# Antibody mutations against ferrous iron transport protein A

The target was ferrous iron transport protein A from *Ignisphaera aggregans*.

Target sequence: MASNSSIATLESLARNTKFKIKDIIAGHGLKQRLLQMGFVPGTEGFVVNNTGGHVVVYIRNSQVGISKGIAKKIYVEIV

Starting antibody Fv, numbered sequentially along each chain: VH: QVQLVQSGAEVKKPGASVKVSCKASGYTFTDYRMHWVRQAPGQGLEWMGEIDPEDGVTNYNEKFNTRVTMTRDTSTSTVYMELSSLRSEDTAVYYCVLRKYDDDELLLIYWGQGTTVTVSS VL: DIQLTQSPSFLSASVGDRVTITCSASTSVYDLEWYQQKPGKAPKLLIYTADELYSGVPSRFSGSGSGTEFTLTISSLQPEDFATYYCHQYNPLSSTFGQGTKLEIK

Structure prediction before any mutation:
């Protein structure tokens, strides 16, 4: 197995996992809204909660909740 | 209606370069990345890289990194793939591929018609 | 880089059979796709995000799996399903195709 961390989706991360945003793979409108909410490549955050129907993260000094469907479109590095 | 129209077939000698174009229409050109995929005769599919036409940022397959250059011209909605130092194993059909999403975030994939590049001495 | 290995590389089956093709990834994959390609034509997408049927694809095609193991199933093989099938993964670092599975109809 390679020693490098693989890219993962935000949806796949457990509580307390630290991450860095790599990319958003979505339509133009959704991508723009996520960028405005602070999901900008290079930005770090961590998962506050990933139970139920949504993922809550701490990013850019705010807690932000997003649906699991949207979280599947946000690719991250685990840091 | 999305269309991807590629330039015509090319015959090249080893050591030369080829530049294939892909003209896009029917959507907002800068909203989505364009990919390039090739297929040698009788072989599988091989991803070469992608370009984001908004800012021109590229991401290349390491196999081609030293020989491939992708560019775009937003005024003509055209993406280019240039492969240098051609070898006989670069003989293939080259496709541009668009991965687009509709308003409901459903994936829509469009392939160009393909450009045959033949490298022979 | 992520490697995708398909099994089997070659498969022969009869009309009406249930056919299963697998794709194994060297590390976790989240956007796994299945393509069908007939000779002389560009590939056509069948399945995306592991289990979502692409528009216009017959319901006899289905995908399943997560992590490193994925499956394409054709529930009742038809004569027009003779083709080569590829799995494909995409992430912001790379895109990879499996080596292909050639399906012949007896």
């Amino acid at each position: 197995m390679a020693s490098n961390s693989s890219i993962a989706t935000l949806e796949s991360l457990a509580r307390n996992t630290k991450f860095k945003i790599k990319d958003i793979i979505a339509g133009h409108g959704l991508k723009q809204r996520l960028l405005q909410m602070g999901f900008v490549p290079g930005t770090e955050g961590f998962v506050v909660n990933n139970t139920g129907g949504h993922v809550v993260v701490y990013i850019r000094n705010s807690q932000v909740g997003i649906s699991k469907g949207i979280a599947k479109k946000i690719y991250v590095e685990i840091v | 209606q999305v269309q991807l129209v590629q330039s015509g077939a090319e015959v090249k000698k080893p050591g030369a370069s080829v530049k294939v174009s892909c003209k896009a229409s029917g959507y907002t050109f800068t909203d989505y990345r364009m990919h390039w995929v090739r297929q040698a005769p009788g072989q599988g599919l091989e991803w070469m890289g992608e370009i984001d036409p908004e800012d021109g940022v590229t991401n290349y397959n390491e196999k081609f990194n030293t020989r491939v250059t992708m560019t775009r011209d937003t005024s003509t909605s055209t993406v280019y793939m240039e492969l240098s130092s051609l070898r006989s194993e670069d003989t293939a059909v080259y496709y541009c591929v668009l991965r687009k999403y509709d308003d409901d975030e459903l994936l829509l994939i469009y392939w160009g018609q393909g450009t045959t590049v033949t490298v022979s001495s | 880089d992520i490697q995708l290995t398909q099994s089997p590389s070659f498969l022969s089956a009869s009309v009406g059979d249930r056919v299963t093709i697998t794709c194994s990834a060297s590390t976790s994959v989240y956007d796994l796709e299945w393509y069908q390609q007939k000779p002389g034509k560009a590939p056509k997408l069948l399945i995306y995000t592991a289990d979502e049927l692409y528009s216009g694809v017959p319901s006899r095609f289905s995908g399943s799996g997560s992590g490193t193991e994925f499956t394409l199933t054709i529930s009742s093989l038809q004569p027009e399903d003779f083709a080569t099938y590829y799995c494909h993964q995409y992430n912001p670092l790379s895109s990879t195709f499996g080596q292909g599975t050639k399906l012949e109809i007896k």

All structures and binding outcomes were computed, and none has been tested by experiment.

## 1. Light N91V

The light N91V mutation was predicted to impair binding severely relative to the starting design. Light Asn91, in CDR-L3, had rested against target Ile7 and Tyr75, both on strands. With valine there, the antibody could not be placed reliably on the target. A hydrophobic residue might seem suited to those neighbors, but valine branches close to the backbone and lacks an amide, so it may have disturbed the loop's shape. The starting design remained the incumbent.

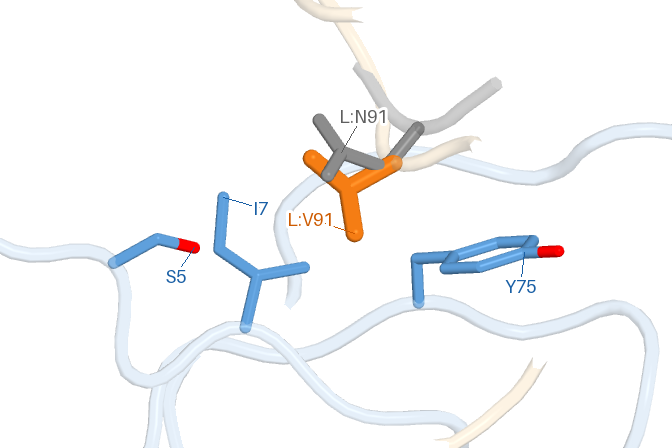
Light N91V beside target Ser5, Ile7 and Tyr75, with the old side chain in gray, the new one in orange and target residues in blue. In every panel, a dashed line is a polar contact in that particular model; a bond that most other predictions lack is treated as absent in the text.

## 2. Heavy D31N and light S94T

Pairing heavy D31N with light S94T gave a design that underperformed badly in silico. Heavy Asp31, in CDR-H1, had touched target His28, while light Ser94, in CDR-L3, had no stable target contact. Asparagine kept the size of aspartate but removed its charge, and threonine added a methyl group. The modeled complex was too uncertain to show which change mattered, and neither was retained.

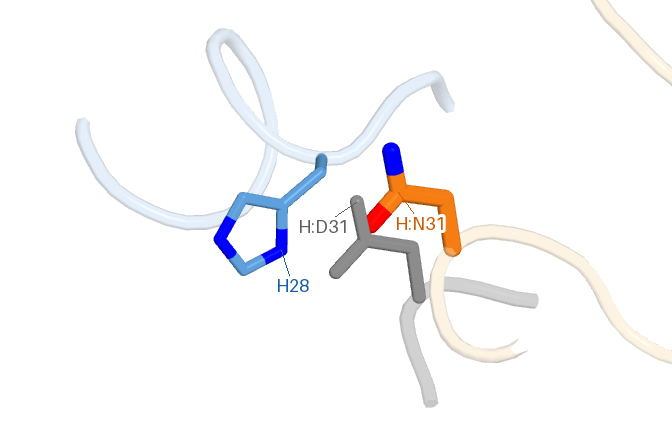
Heavy D31N next to target His28.

## 3. Heavy E105M, light P92N and light L93M

Heavy E105M, light P92N and light L93M together were expected to hurt binding greatly. Heavy Glu105, in CDR-H3, had hydrogen-bonded to the backbone of target Gly27, leaned on target Leu30 and formed a salt bridge with target Lys73. In CDR-L3, light Pro92 had met target Asp23 and Tyr75, and light Leu93 had met target Ile7.

No dependable binding geometry emerged. Methionine could not replace the carboxylate's polar interactions, and removing proline may have loosened CDR-L3, but these effects were not separated. The incumbent stood.

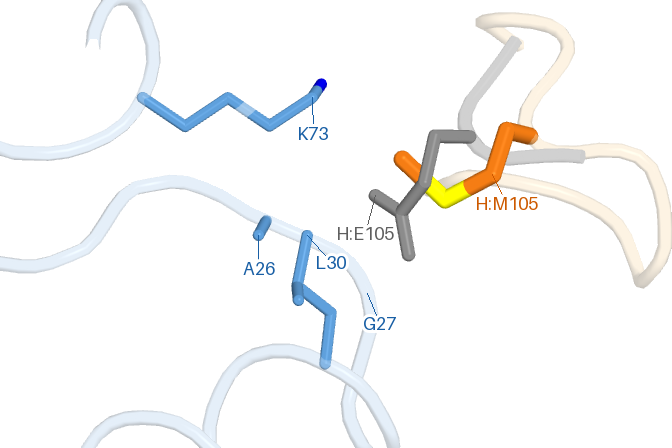
Heavy E105M laid onto the earlier design's pose, with target Ala26, Gly27, Leu30 and Lys73.

## 4. Light L93E and S94T

With light L93E and S94T, the antibody was predicted to bind much better. Light Glu93 lay against target Ile7 as leucine had, and light Thr94, like the serine, made no lasting contact. Elsewhere, heavy Tyr32 gained a hydrogen bond to the backbone of target His28.

The local contacts did not explain so large a gain. The pair may have shifted how the antibody sat, although neither mutation could be credited alone. Since light S94T was evidently tolerable here, heavy D31N became the likelier cause of the loss in design 2. Design 4 became the incumbent.

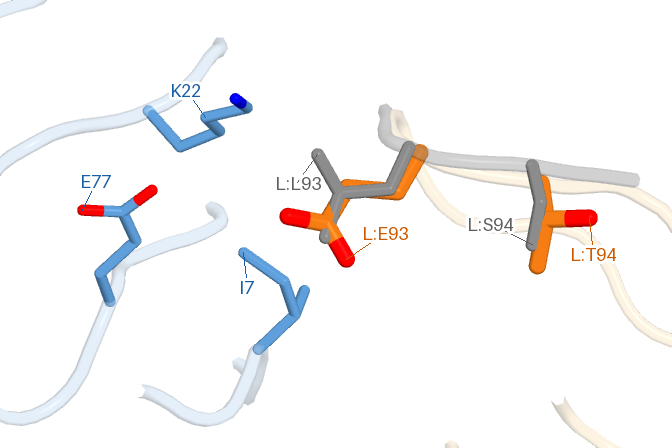
Light L93E and S94T near target Ile7, Lys22 and Glu77.

## 5. Heavy D31Y, light N91W and light P92V

The combination of heavy D31Y, light N91W and light P92V was predicted to diminish binding sharply. Heavy Tyr31 still touched target His28 but lacked the hydrogen bond that aspartate made in the incumbent. Light Trp91 kept contact with target Ile7 and Tyr75. Light Val92 reached target Lys22 and Asp23, but gave up proline's contacts with target Ile25 and Tyr75.

Light Tyr30 also parted from target Ser12, and light Glu93 from target Ile7. These losses suggested that a bulky tryptophan, a missing proline or both had displaced the light chain. The mutations were dropped.

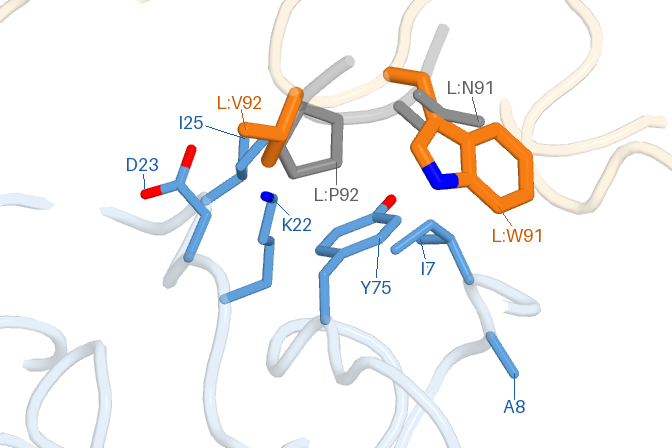
Light P92V and N91W among target Ile7, Ala8, Lys22, Asp23, Ile25 and Tyr75.

## 6. Heavy D31F

On its own, heavy D31F outperformed the incumbent in silico. Phenylalanine gave up aspartate's hydrogen bond to target His28 but stayed against that helical residue. An aromatic ring offers histidine a broad surface and costs less to remove from water than a carboxylate, which plausibly outweighed the lost bond. This design became the incumbent.

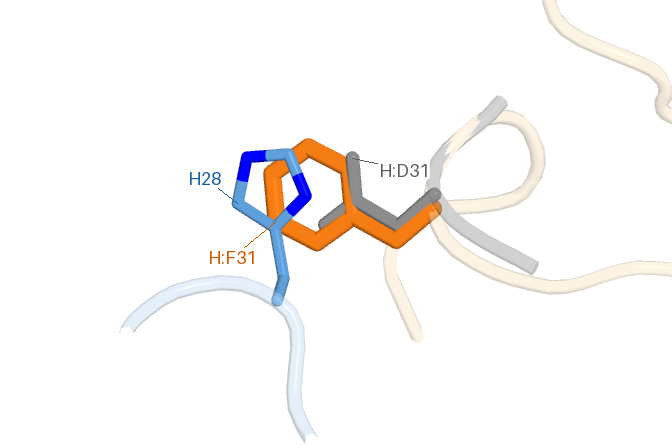
Heavy D31F alongside target His28.

## 7. Heavy R33Y and light Y30F

The design carrying heavy R33Y and light Y30F was predicted to bind far worse. Heavy Arg33, in CDR-H1, had formed a salt bridge with target Asp23, while also lying near the like charge of target Lys31. Light Tyr30, in CDR-L1, had covered target Ala8, Thr9 and Ser12.

The variant had no trustworthy placement on the target. Losing either the salt bridge or a tyrosine hydroxyl beside a partly polar patch could have been responsible. Both original residues stayed.

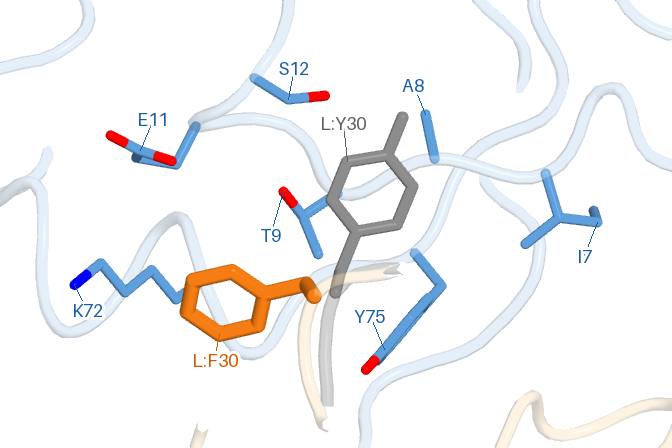
Light Y30F laid onto the earlier design's pose, with target Ile7, Ala8, Thr9, Glu11, Ser12, Lys72 and Tyr75.

## 8. Heavy V57E, heavy L106K and light D31N

Heavy V57E, heavy L106K and light D31N were jointly predicted to improve binding. Neither heavy position 57, in CDR-H2, nor heavy position 106, in CDR-H3, engaged the target consistently before or after. Light position 31, in CDR-L1, only grazed target Tyr75 as either aspartate or asparagine.

Heavy Arg33, however, no longer sat close to target Lys31. Relief of that repulsion may have contributed, as may replacing hydrophobic side chains with charged ones at the periphery. No single mutation was isolated, and all three passed into the new incumbent.

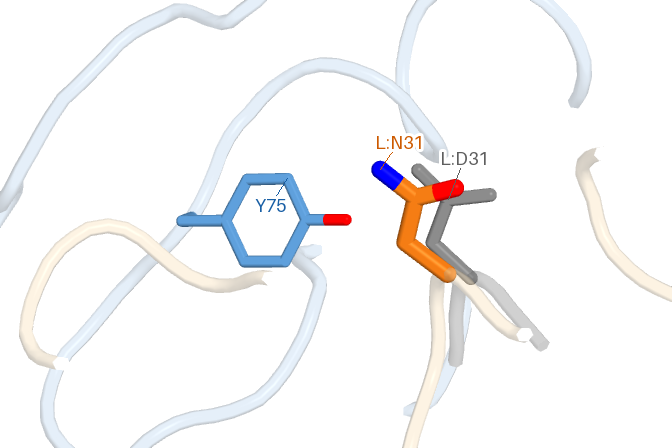
Light D31N near target Tyr75.

## 9. Light P92L and E93W

Light P92L with E93W was expected to hurt binding substantially. Light Leu92 preserved proline's contacts with target Asp23, Ile25 and Tyr75 and added target Lys22. In the incumbent, light Glu93 touched target Ile7 and formed a salt bridge with target Lys22; tryptophan abandoned both and met target Met1 instead.

Neighboring light Asn91 also lost its hold on target Ile7 and Tyr75. As in design 5, replacing proline and adding bulk appeared to unseat CDR-L3. The incumbent was kept.

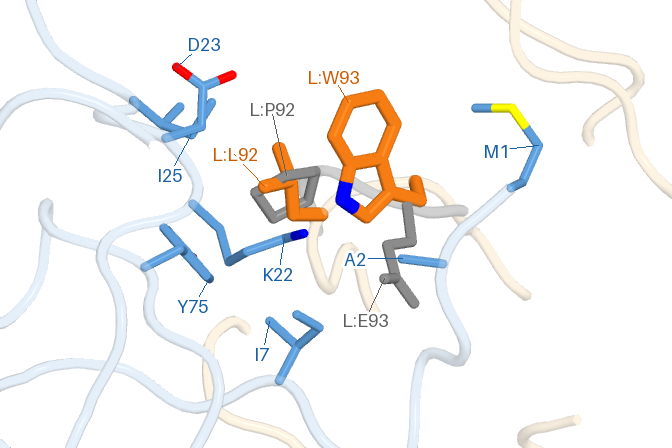
Light P92L and E93W with target Met1, Ala2, Ile7, Lys22, Asp23, Ile25 and Tyr75.

## 10. Heavy Y101F

Heavy Y101F left predicted binding essentially unchanged. In CDR-H3, phenylalanine lay along the target loop of Ile25, Ala26 and Gly27 just as tyrosine had. The ring therefore seemed to supply the useful contact with this nonpolar stretch, with little help from the hydroxyl. The incumbent kept its tyrosine.

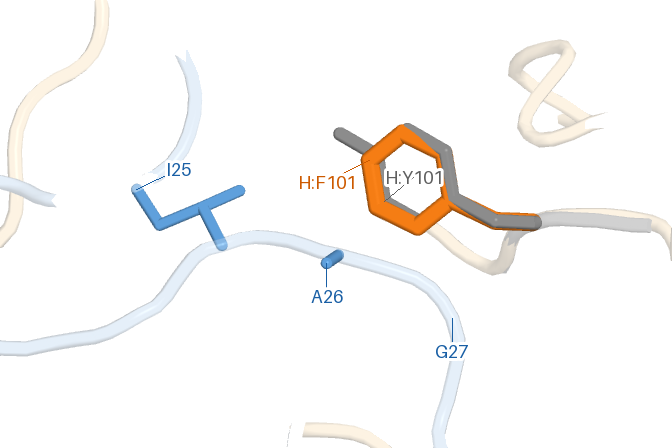
Heavy Y101F against target Ile25, Ala26 and Gly27.

## 11. Heavy E105L

Heavy E105L was predicted to impair binding drastically. Glutamate had touched target Ala26 and Leu30 while bonding to the backbone of target Gly27 and pairing with target Lys73. With leucine, the model found no convincing complex.

Leucine could offer nonpolar surface but neither polar interaction. This single mutation pointed to the carboxylate as an anchor, consistent with the methionine result in design 3. Heavy Glu105 was retained.

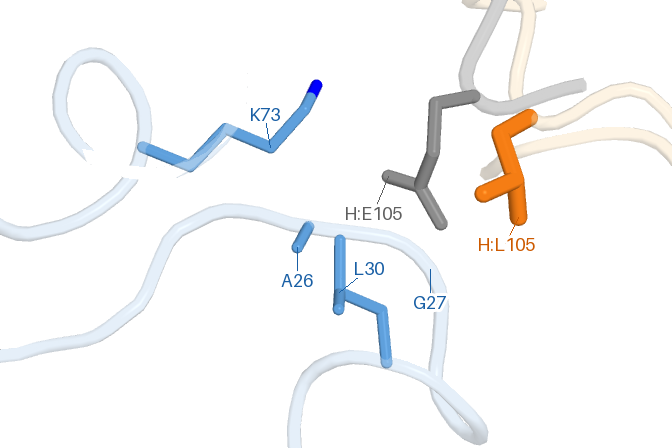
Heavy E105L laid onto the earlier design's pose, with target Ala26, Gly27, Leu30 and Lys73.

## 12. Light E93Q and T94S

Light E93Q with T94S performed on a par with the incumbent in silico. Light Gln93 stayed against target Ile7 but lost the salt bridge to target Lys22, and light Ser94 lost threonine's faint contact with target Asn4. Unless the changes offset each other, neither the charge nor the methyl group was essential. The incumbent did not change.

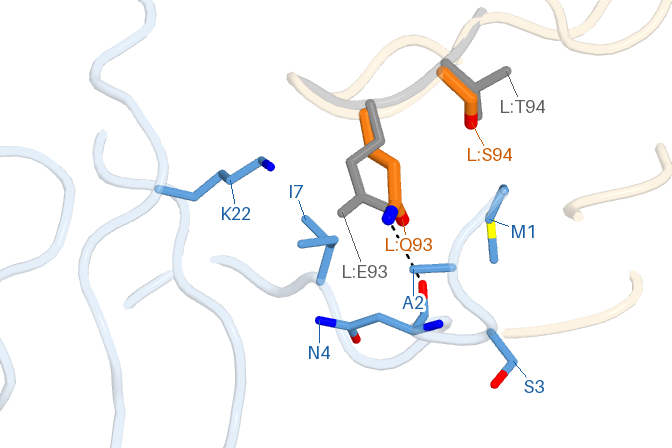
Light E93Q and T94S near target Met1, Ala2, Ser3, Asn4, Ile7 and Lys22.

## 13. Heavy F31Y

For heavy F31Y, predicted binding was about the same as the incumbent's. Either ring rested on target His28, suggesting that aromatic surface mattered more than the hydroxyl. This also implicated the light mutations, rather than heavy Tyr31, in the loss in design 5. Phenylalanine remained.

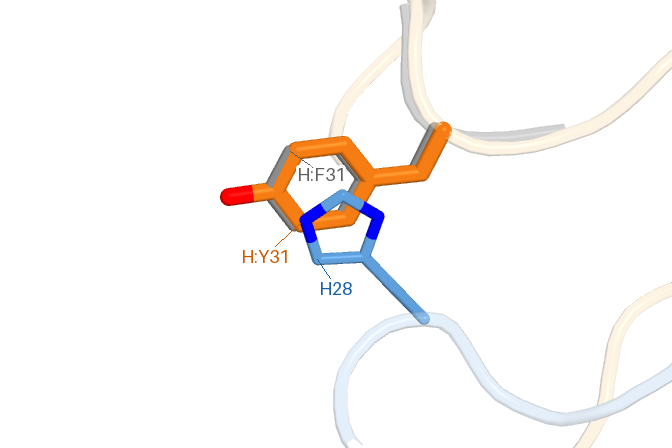
Heavy F31Y beside target His28.

## 14. Light E93I

Light E93I was expected neither to help nor to hurt appreciably. Isoleucine held the contact with target Ile7 and lost the pairing with target Lys22, while light Pro92 gained contact with target Ile7. The salt bridge again appeared dispensable, and the mutation was not carried forward.

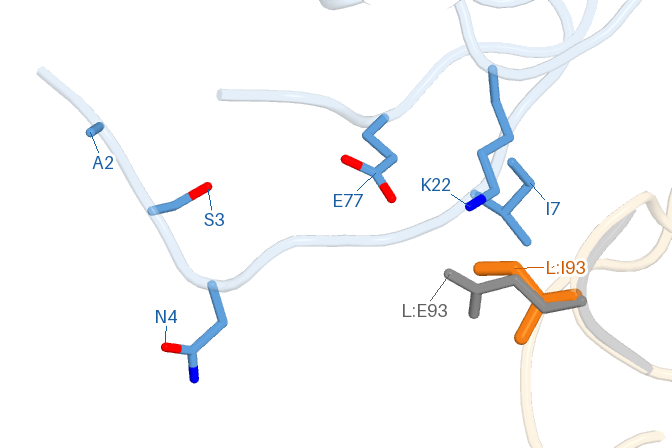
Light E93I with target Ala2, Ser3, Asn4, Ile7, Lys22 and Glu77.

## 15. Light E93S

The light E93S design was predicted to bind about as well as the incumbent. Serine merely brushed target Asn4 and Ile7 and made no salt bridge with target Lys22. Even close packing thus seemed optional at this position, leaving the large gain in design 4 without a clear explanation. The incumbent stayed.

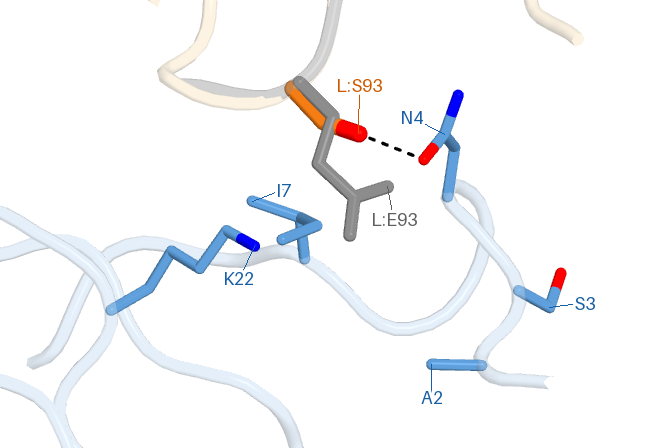
Light E93S with target Ala2, Ser3, Asn4, Ile7 and Lys22.

## The final design

Design 8 was the best overall and was predicted to bind far better than the starting antibody, with a confidently modeled interface. It carried heavy D31F, V57E and L106K, and light D31N, L93E and S94T.

Final sequence: VH: QVQLVQSGAEVKKPGASVKVSCKASGYTFTFYRMHWVRQAPGQGLEWMGEIDPEDGETNYNEKFNTRVTMTRDTSTSTVYMELSSLRSEDTAVYYCVLRKYDDDEKLLIYWGQGTTVTVSS VL: DIQLTQSPSFLSASVGDRVTITCSASTSVYNLEWYQQKPGKAPKLLIYTADELYSGVPSRFSGSGSGTEFTLTISSLQPEDFATYYCHQYNPETSTFGQGTKLEIK

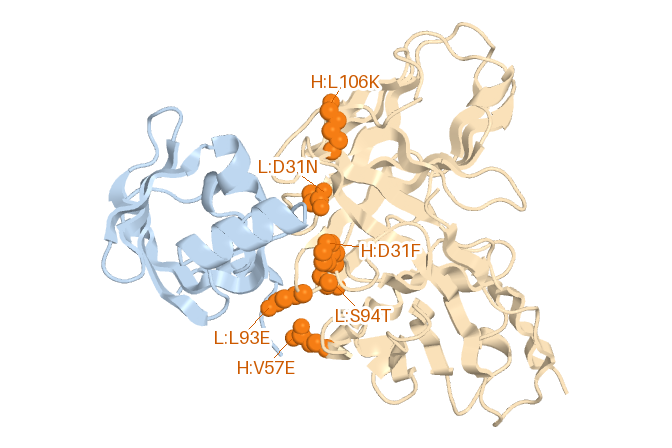
The whole final complex, with the target in pale blue, the antibody in pale orange and side chains that differ from the start as orange spheres.

## What the predictions favored

On the heavy chain, the predictions favored Glu105, whose carboxylate bridged target Lys73 and the backbone of target Gly27, and disfavored hydrophobic replacements. They favored phenylalanine or tyrosine at heavy position 31, against target His28, and accepted either ring at heavy position 101, along target Ile25 to Gly27. Heavy Tyr32, never mutated, touched target Gly27 and bonded to the backbone of target His28.

On the light chain, they favored keeping Asn91 and Pro92 over the target strands bearing Ile7, Asp23 and Tyr75, with light Tyr90 beside target Ile25. Every design that replaced light Asn91 or Pro92 fared much worse, although proline was never changed alone. Light position 93 accepted glutamate, glutamine, isoleucine or serine, whereas leucine and tryptophan appeared only in poorer designs.

The predictions also argued against replacing heavy Arg33 and light Tyr30 together, though their separate roles remained unresolved. Overall, they favored aromatic rings on the target's Ile25 to His28 stretch, an acidic partner for target Lys73, and a CDR-L3 that kept its proline and avoided added bulk.